The target is the chaperone modulatory protein CbpM from Saezia sanguinis.

Target sequence: MNKTTVSATLISTTDPVNADDLAHLCGVQRDWVIRVVEVGILQPMQNTDISQWQFVSQDIARALEARRLEHLLNTNLDAVAMLMELSQEIRRLKSLLQTHGLPY

Starting nanobody binder, numbered sequentially along the chain: QVQLAETGGGLVQPGGARTLSCAASESDLSTYLVGWYRQAPGKPRELVAEISPNGKTLYGDSLKGRFTISRDNAANTVNLQMNNLAPEDTALYYCNAATLEGLEVDNYWGQGTQVTVSS

Predicted starting complex, target first:
């Protein structure tokens, strides 16, 4: 059985995209993109007004993960932001254990 | 293991309708987030529609209300009703089933079914 972690590879592009393009790729509205930046899930490349925000492939993958968590768990973006931070910290800790040859 | 099979693709005339079906043979889809995605040649894969275990739906913004996703738990399928099809809807349509394992989303993809709308 082959399974794929969703976070990295579902949507990609070679050029940065603006907030409207990101919303389109993730199936959400522009206001949703504003919310994910507000709660800290994304940090646009140019941290100026919304019309100048640019996002790269890693941002697209992270936005998609956030939308899926929100939808899967039927929860809000504040909770999703905390979940994603905890998930990232757990991955970091597992990597440290592996570097030291420790099981977990 | 989750094995997904898409059916219902094919050639369709502009303005026509089609229903795509995503079935699983070894897993209960009722507990999964299930979605339809599409990919036209040279373009990134985009969300078409998604339905949560609780029945909440989400649709891609380019669909203009023409598509409906539904879950049939008795048949263990998730269906995509597509109406008023246009040539821009031509794409390979994929089913995705996702669940949370630990704090990460794990997901499974089908092989895809081609929908071609004649121009």
């Amino acid at each position: 059985m082959n399974k794929t972690t969703v976070s990295a590879t579902l949507i990609s592009t070679t050029d940065p995209v603006n907030a409207d393009d990101l919303a389109h790729l993730c199936g959400v509205q522009r206001d949703w993109v504003i919310r994910v930046v507000e709660v800290g899930i994304l940090q646009p490349m140019q941290n100026t007004d919304i019309s100048q925000w640019q996002f790269v492939s890693q941002d697209i993958a992270r936005a998609l993960e956030a939308r899926r968590l929100e939808h899967l768990l039927n929860t809000n973006l504040d909770a999703v932001a905390m979940l994603m931070e905890l998930s990232q910290e757990i991955r970091r800790l597992k990597s440290l254990l592996q570097t030291h040859g420790l099981p977990y | 293991q989750v094995q997904l099979a898409e059916t219902g693709g094919g050639l369709v005339q502009p303005g026509g309708a089609r229903t795509l079906s995503c079935a699983a043979s070894e897993s209960d889809l009722s507990t999964y987030l299930v979605g339809w995605y599409r990919q036209a040649p040279g373009k990134p894969r985009e969300l078409v529609a998604e339905i949560s275990p609780n029945g909440k739906t989400l649709y891609g913004d380019s669909l203009k209300g023409r598509f409906t996703i539904s879950r049939d738990n008795a048949a263990n399928t998730v269906n995509l009703q597509m109406n008023n099809l246009a040539p821009e809807d031509t794409a390979l349509y994929y089913c995705n089933a996702a669940t949370l394992e630990g704090l990460e989303v794990d997901n499974y993809w089908g092989q895809g079914t081609q929908v071609t709308v004649s121009s």

Every structure and binding effect described here is computed, and however plausible, none has been measured.

The first candidate, T57P/N107T, is favored by the calculation over the starting design. In the binder's CDR3, N107 hydrogen-bonds to the backbone of target T4 and to target R68, and rests against target V6. Threonine only brushes these residues, but binder framework residues Y37 and R45 gain contacts with target V6 and T9. Position 57, in CDR2, grazes target H71 as either threonine or proline. The new framework contacts may outweigh the lost hydrogen bonds, or proline may stiffen CDR2; neither edit can be credited alone. Both enter the baseline.

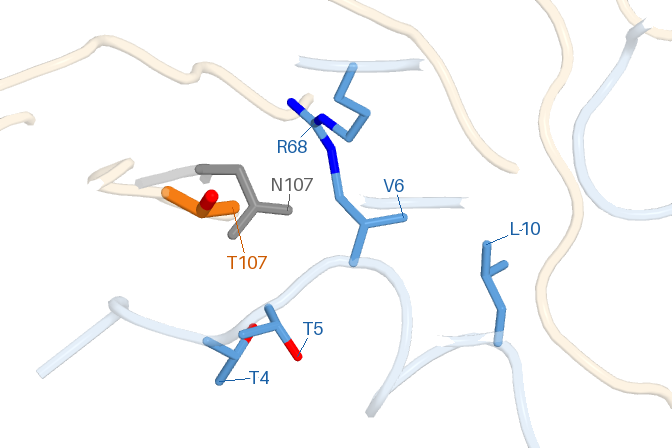
N107T beside target T4, V6 and R68, with the old side chain gray, the new one orange and the target's residues blue. Each close-up shows one of several predicted models, with close polar atoms joined by dashes; only those that persist from model to model count as bonds in the text.

With N96K, predicted binding is greatly reduced. Binder N96, at the base of CDR3, hydrogen-bonds to target R68, whereas the lysine variant has no reliable pose. Asparagine can accept a hydrogen bond from arginine. Lysine cannot, and it brings extra length and a like charge, which probably explains the loss. The baseline keeps N96.

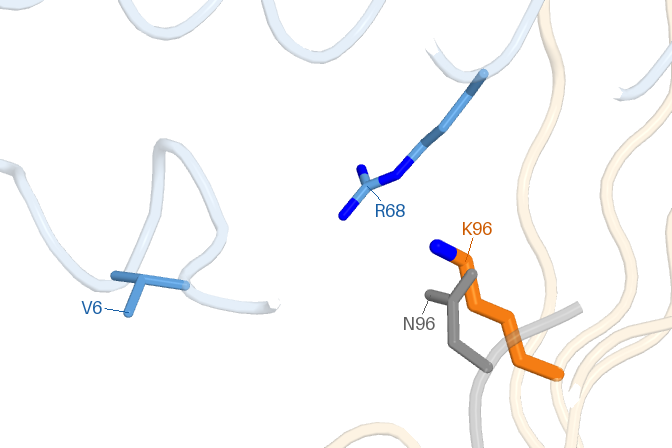
N96K with target V6 and R68.

I51V/L100D is far less likely to bind, by the model. Binder I51 in CDR2 hardly reaches target H71, while L100 in CDR3 lies against target L73 and L83. The edited binder cannot be placed with confidence. A carboxylate among leucines would shed water without finding a polar partner, so L100D is the likelier cause, although I51V could also disturb the binder's core. Both edits are dropped.

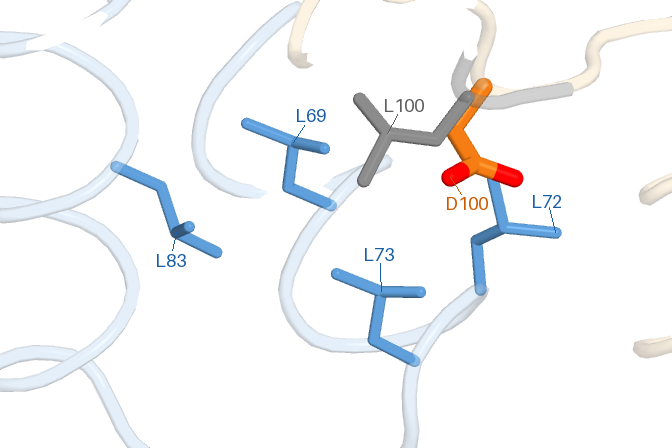
L100D among target L69, L72, L73 and L83.

The calculation strongly disfavors E50Q/K56T. In the baseline's CDR2, E50 forms salt bridges with target R67 and R68 and a hydrogen bond with target H71, and K56 makes a backbone-mediated hydrogen bond to the same histidine. No dependable complex emerges after the edits. Glutamine has nearly the shape of glutamate but lacks its charge, so weaker attraction to the arginines is a reasonable explanation, though K56T may contribute. The baseline stands.

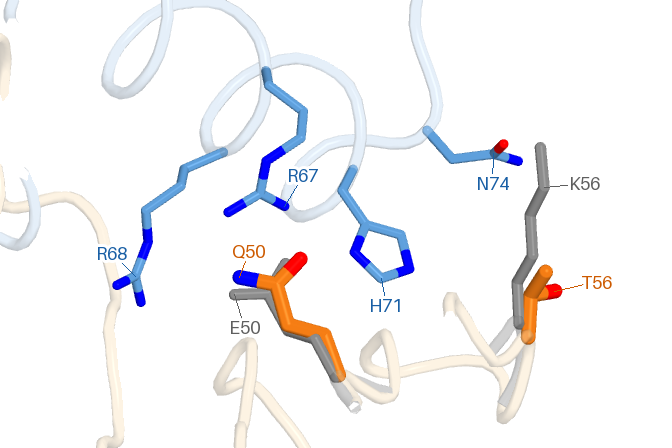
E50Q/K56T laid onto the earlier design's pose, with target R67, R68, H71 and N74.

Predicted binding is reduced by P53N/T107N. Binder P53 in CDR2 presses its nonpolar ring against target L72, which the more polar asparagine only skims. Restoring N107 recovers the hydrogen bond to target R68, but not the original bonds to target T4. Binder Y37 also loses a contact with target L10, and binder S52 one with target H71. The recovered bond seems too little to pay for the looser packing, and neither edit is kept.

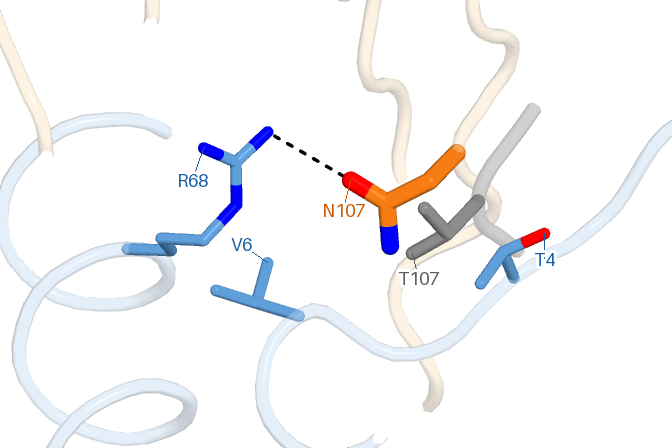
T107N with target T4, V6 and R68.

P53W makes the binder much less likely to bind, by the model. The contact between binder P53 and target L72 gives way to an uncertain pose. Tryptophan can pack well against leucine, so hydrophobicity alone is evidently not enough here. Its large ring may not fit, or the loop may need the backbone restraint that proline supplies. P53 stays.

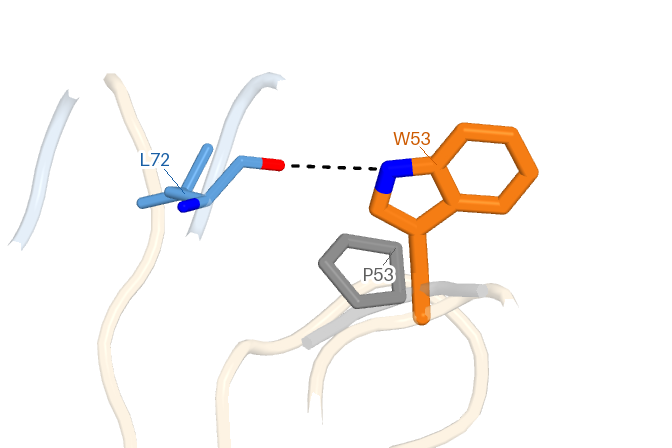
P53W next to target L72.

Y32L/P53W is heavily disfavored by the calculation. Binder Y32 in CDR1 has only a glancing contact with target L72, the residue that P53 leans on, and again no trustworthy pose results. Because P53W has a similar effect alone, this candidate shows only that a smaller side chain at position 32 does not rescue it. The baseline is unaltered.

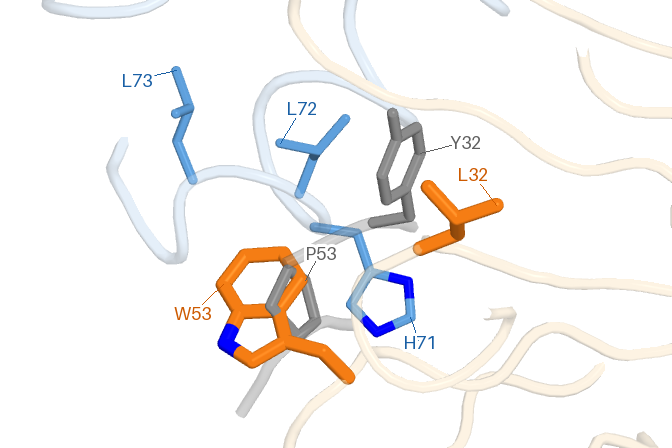
Y32L/P53W with target H71, L72 and L73.

For L33F/L103F, predicted binding is improved. Binder L33 in CDR1 lies against target R68, H71 and L72, and phenylalanine keeps R68 and L72. A flat aromatic ring suits both an arginine and a leucine as neighbors. In CDR3, L103 contacts target L83, L86 and I90, while F103 contacts S87 and I90, and the backbone-mediated hydrogen bond moves from target S87 to R91.

The whole pose shifts as well. Binder Y37 and R45 leave target V6, T9 and L10 for L25, and binder P44 meets target D21. The gain could come from either ring or from this new seating of the framework, and both edits join the baseline.

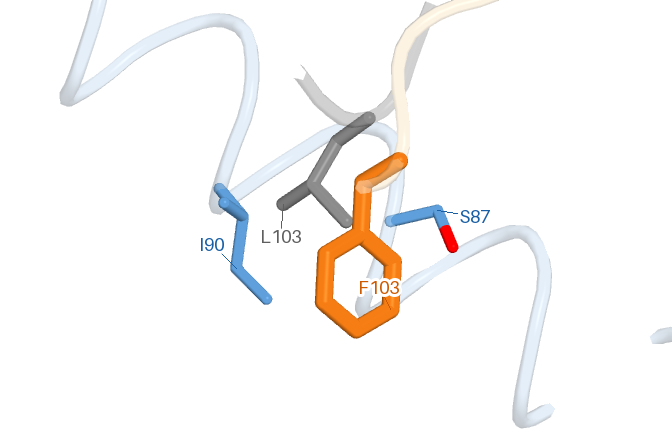
L103F with target S87 and I90, the old binder laid onto the new pose.

E104K/Y108W leaves predicted binding essentially unchanged. In the baseline's CDR3, E104 forms a salt bridge with target K94 and Y108 rests on target K3. Neither replacement holds a steady contact with the target. That a charge reversal passes with so little effect suggests this salt bridge is peripheral, perhaps because water competes for exposed charges. The edits are not carried forward.

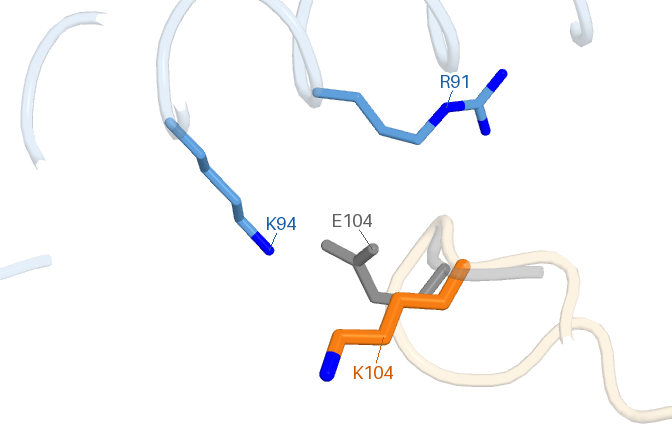
E104K near target R91 and K94.

L100I/F103D is about as likely to bind as the baseline, by the model. Binder L100 now sits against target L69, and isoleucine preserves that nonpolar contact. Aspartate at binder position 103 gives up the ring's packing on target S87 and I90 and only grazes target A61 and R91 in a shifted pose. The F103 contacts therefore look dispensable, unless I100 compensates for them. The baseline retains L100 and F103.

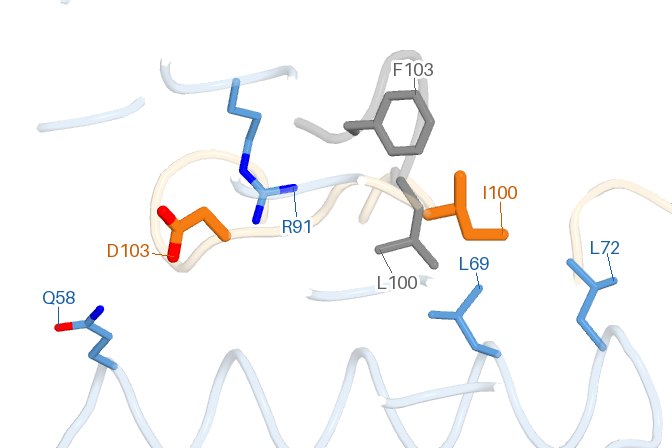
L100I/F103D with target Q58, L69, L72 and R91, the old binder laid onto the new pose.

A98W sharply reduces predicted binding. Binder A98 in CDR3 makes only faint contact with target R68, and with tryptophan the model finds no convincing placement. A faint contact need not mean spare room. Target R68 already has binder F33 against it, and a bulky indole would plausibly crowd that arrangement. Alanine is kept.

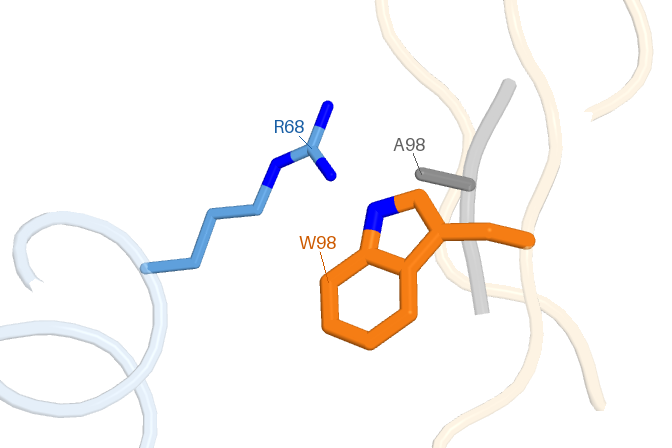
A98W beside target R68.

The calculation neither favors nor disfavors F103P/Y108D to any clear degree. Binder P103 loses the contacts with target S87, I90 and R91 and just reaches A61, while D108 trades packing on target K3 for a light touch on T9. As the pose shifts, binder W109 and Q111 gain contacts with target I11 and T4, and binder V105 leaves target E65. These gains and losses may cancel, again suggesting that positions 103 and 108 are adaptable. Neither edit is adopted.

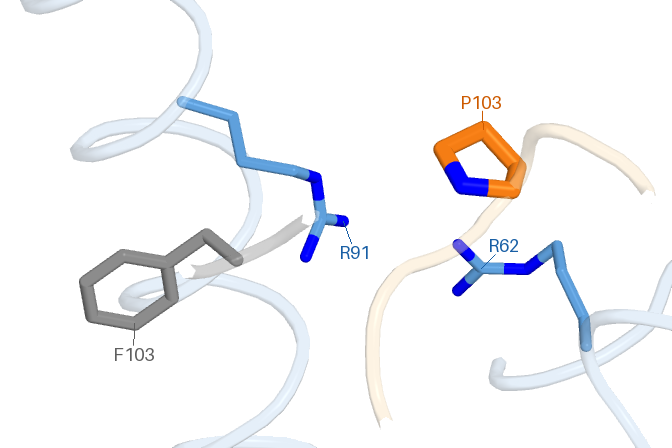
F103P with target R62 and R91, the old binder laid onto the new pose.

With N54K, predicted binding is about the same. Binder N54 in CDR2 is at the edge of contact with target L72, and the longer lysine settles against it, presumably through its hydrocarbon stem. Meanwhile binder K56 loses its hydrogen bond to the backbone of target H71. The exchange appears roughly even, and the baseline keeps N54.

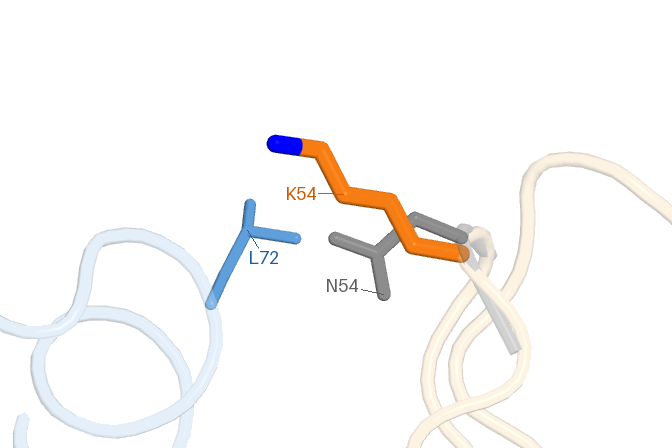
N54K against target L72.

S52N is more likely to bind than the baseline, by the model. Binder S52 in CDR2 only brushes target L72, whereas asparagine both hydrogen-bonds to target H71 and packs against it. The amide reaches farther than serine's hydroxyl and can donate or accept a hydrogen bond, which suits histidine. The pose also adjusts, bringing binder A98 against target R68 and binder W109 against target I11. This single edit earns the credit, though the benefit may come partly through those other contacts, and it enters the baseline.

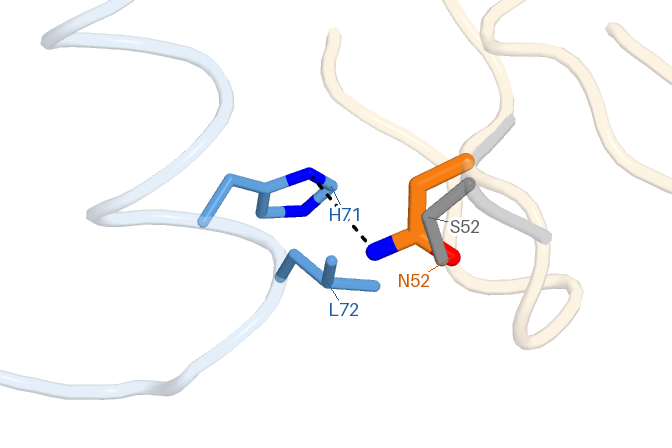
S52N with target H71 and L72.

F33Q is strongly disfavored by the calculation. Binder F33 rests on target R68 and L72. Glutamine keeps the L72 contact and hydrogen-bonds to target H71 and to R68, including its backbone. In the shifted pose, binder E50 gains contact with target H71 and binder L47 with target R67, but binder Y37, P44 and R45 lose their hold on target L25 and D21. The added hydrogen bonds apparently cannot replace nonpolar packing at position 33 and the framework seating that accompanies it. F33 remains.

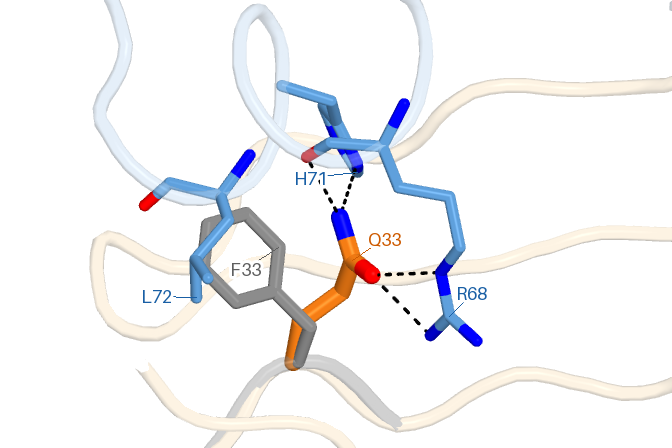
F33Q with target R68, H71 and L72, the old binder laid onto the new pose.

Predicted binding is effectively unchanged by G102H/T107V. In the binder's CDR3, G102 lies loosely by target K94, and histidine gains a backbone-mediated hydrogen bond there. T107 and the similarly shaped valine both just skirt target A8 and R68. The threonine hydroxyl seems to matter little, and the new bond brings no evident gain, so the baseline holds.

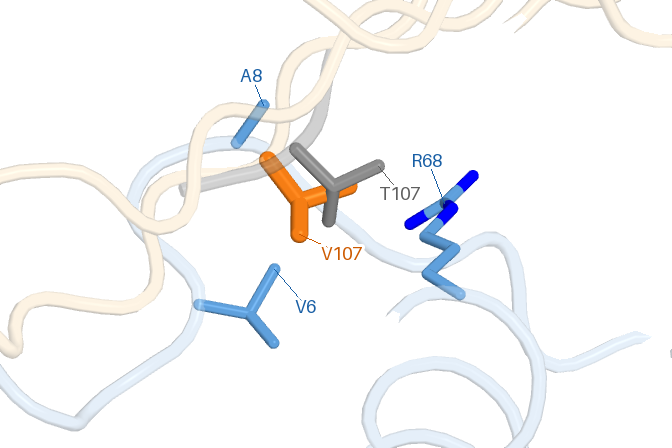
T107V near target V6, A8 and R68.

The best design overall carries L33F/S52N/T57P/L103F/N107T. It has a confidently modelled interface, and its predicted binding is greatly improved over the start.

Final sequence: QVQLAETGGGLVQPGGARTLSCAASESDLSTYFVGWYRQAPGKPRELVAEINPNGKPLYGDSLKGRFTISRDNAANTVNLQMNNLAPEDTALYYCNAATLEGFEVDTYWGQGTQVTVSS

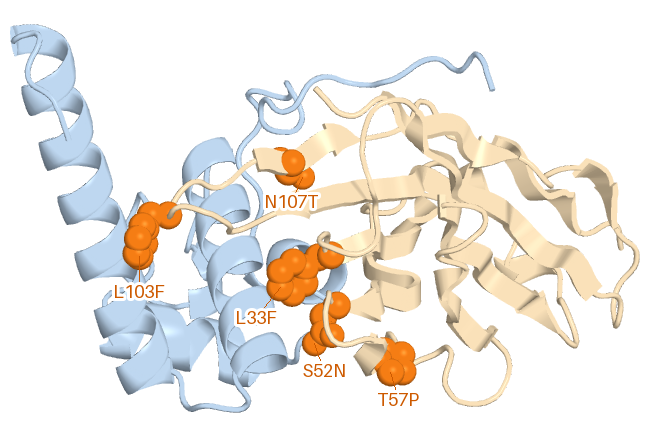
The whole final complex, with the target pale blue, the binder pale orange and the side chains that differ from the start as orange spheres.

The predictions favor a binder centered on the target helix bearing R67, R68, H71 and L72. The arginines are best served by a negative charge at binder position 50, with a neutral hydrogen-bond acceptor, N96, and a small side chain, A98, beside R68. Target H71 suits an amide at binder position 52. Target L72 is matched by nonpolar residues, with phenylalanine at binder position 33 and compact proline preferred at 53. Binder position 100 does well with leucine or isoleucine against target L69. The binder's framework extends the interface, with Y37 and P44 through L47 lying along the target from D21 to G27.

Binder positions 54, 102, 103, 104 and 108 appear more forgiving, as does 107 with threonine or valine, although most were tested only in pairs. The calculations argue against lysine at 96, tryptophan at 53 or 98, and glutamine at 33. Less certainly, because those edits came with others, they also argue against neutralizing E50 or placing an acid at 100.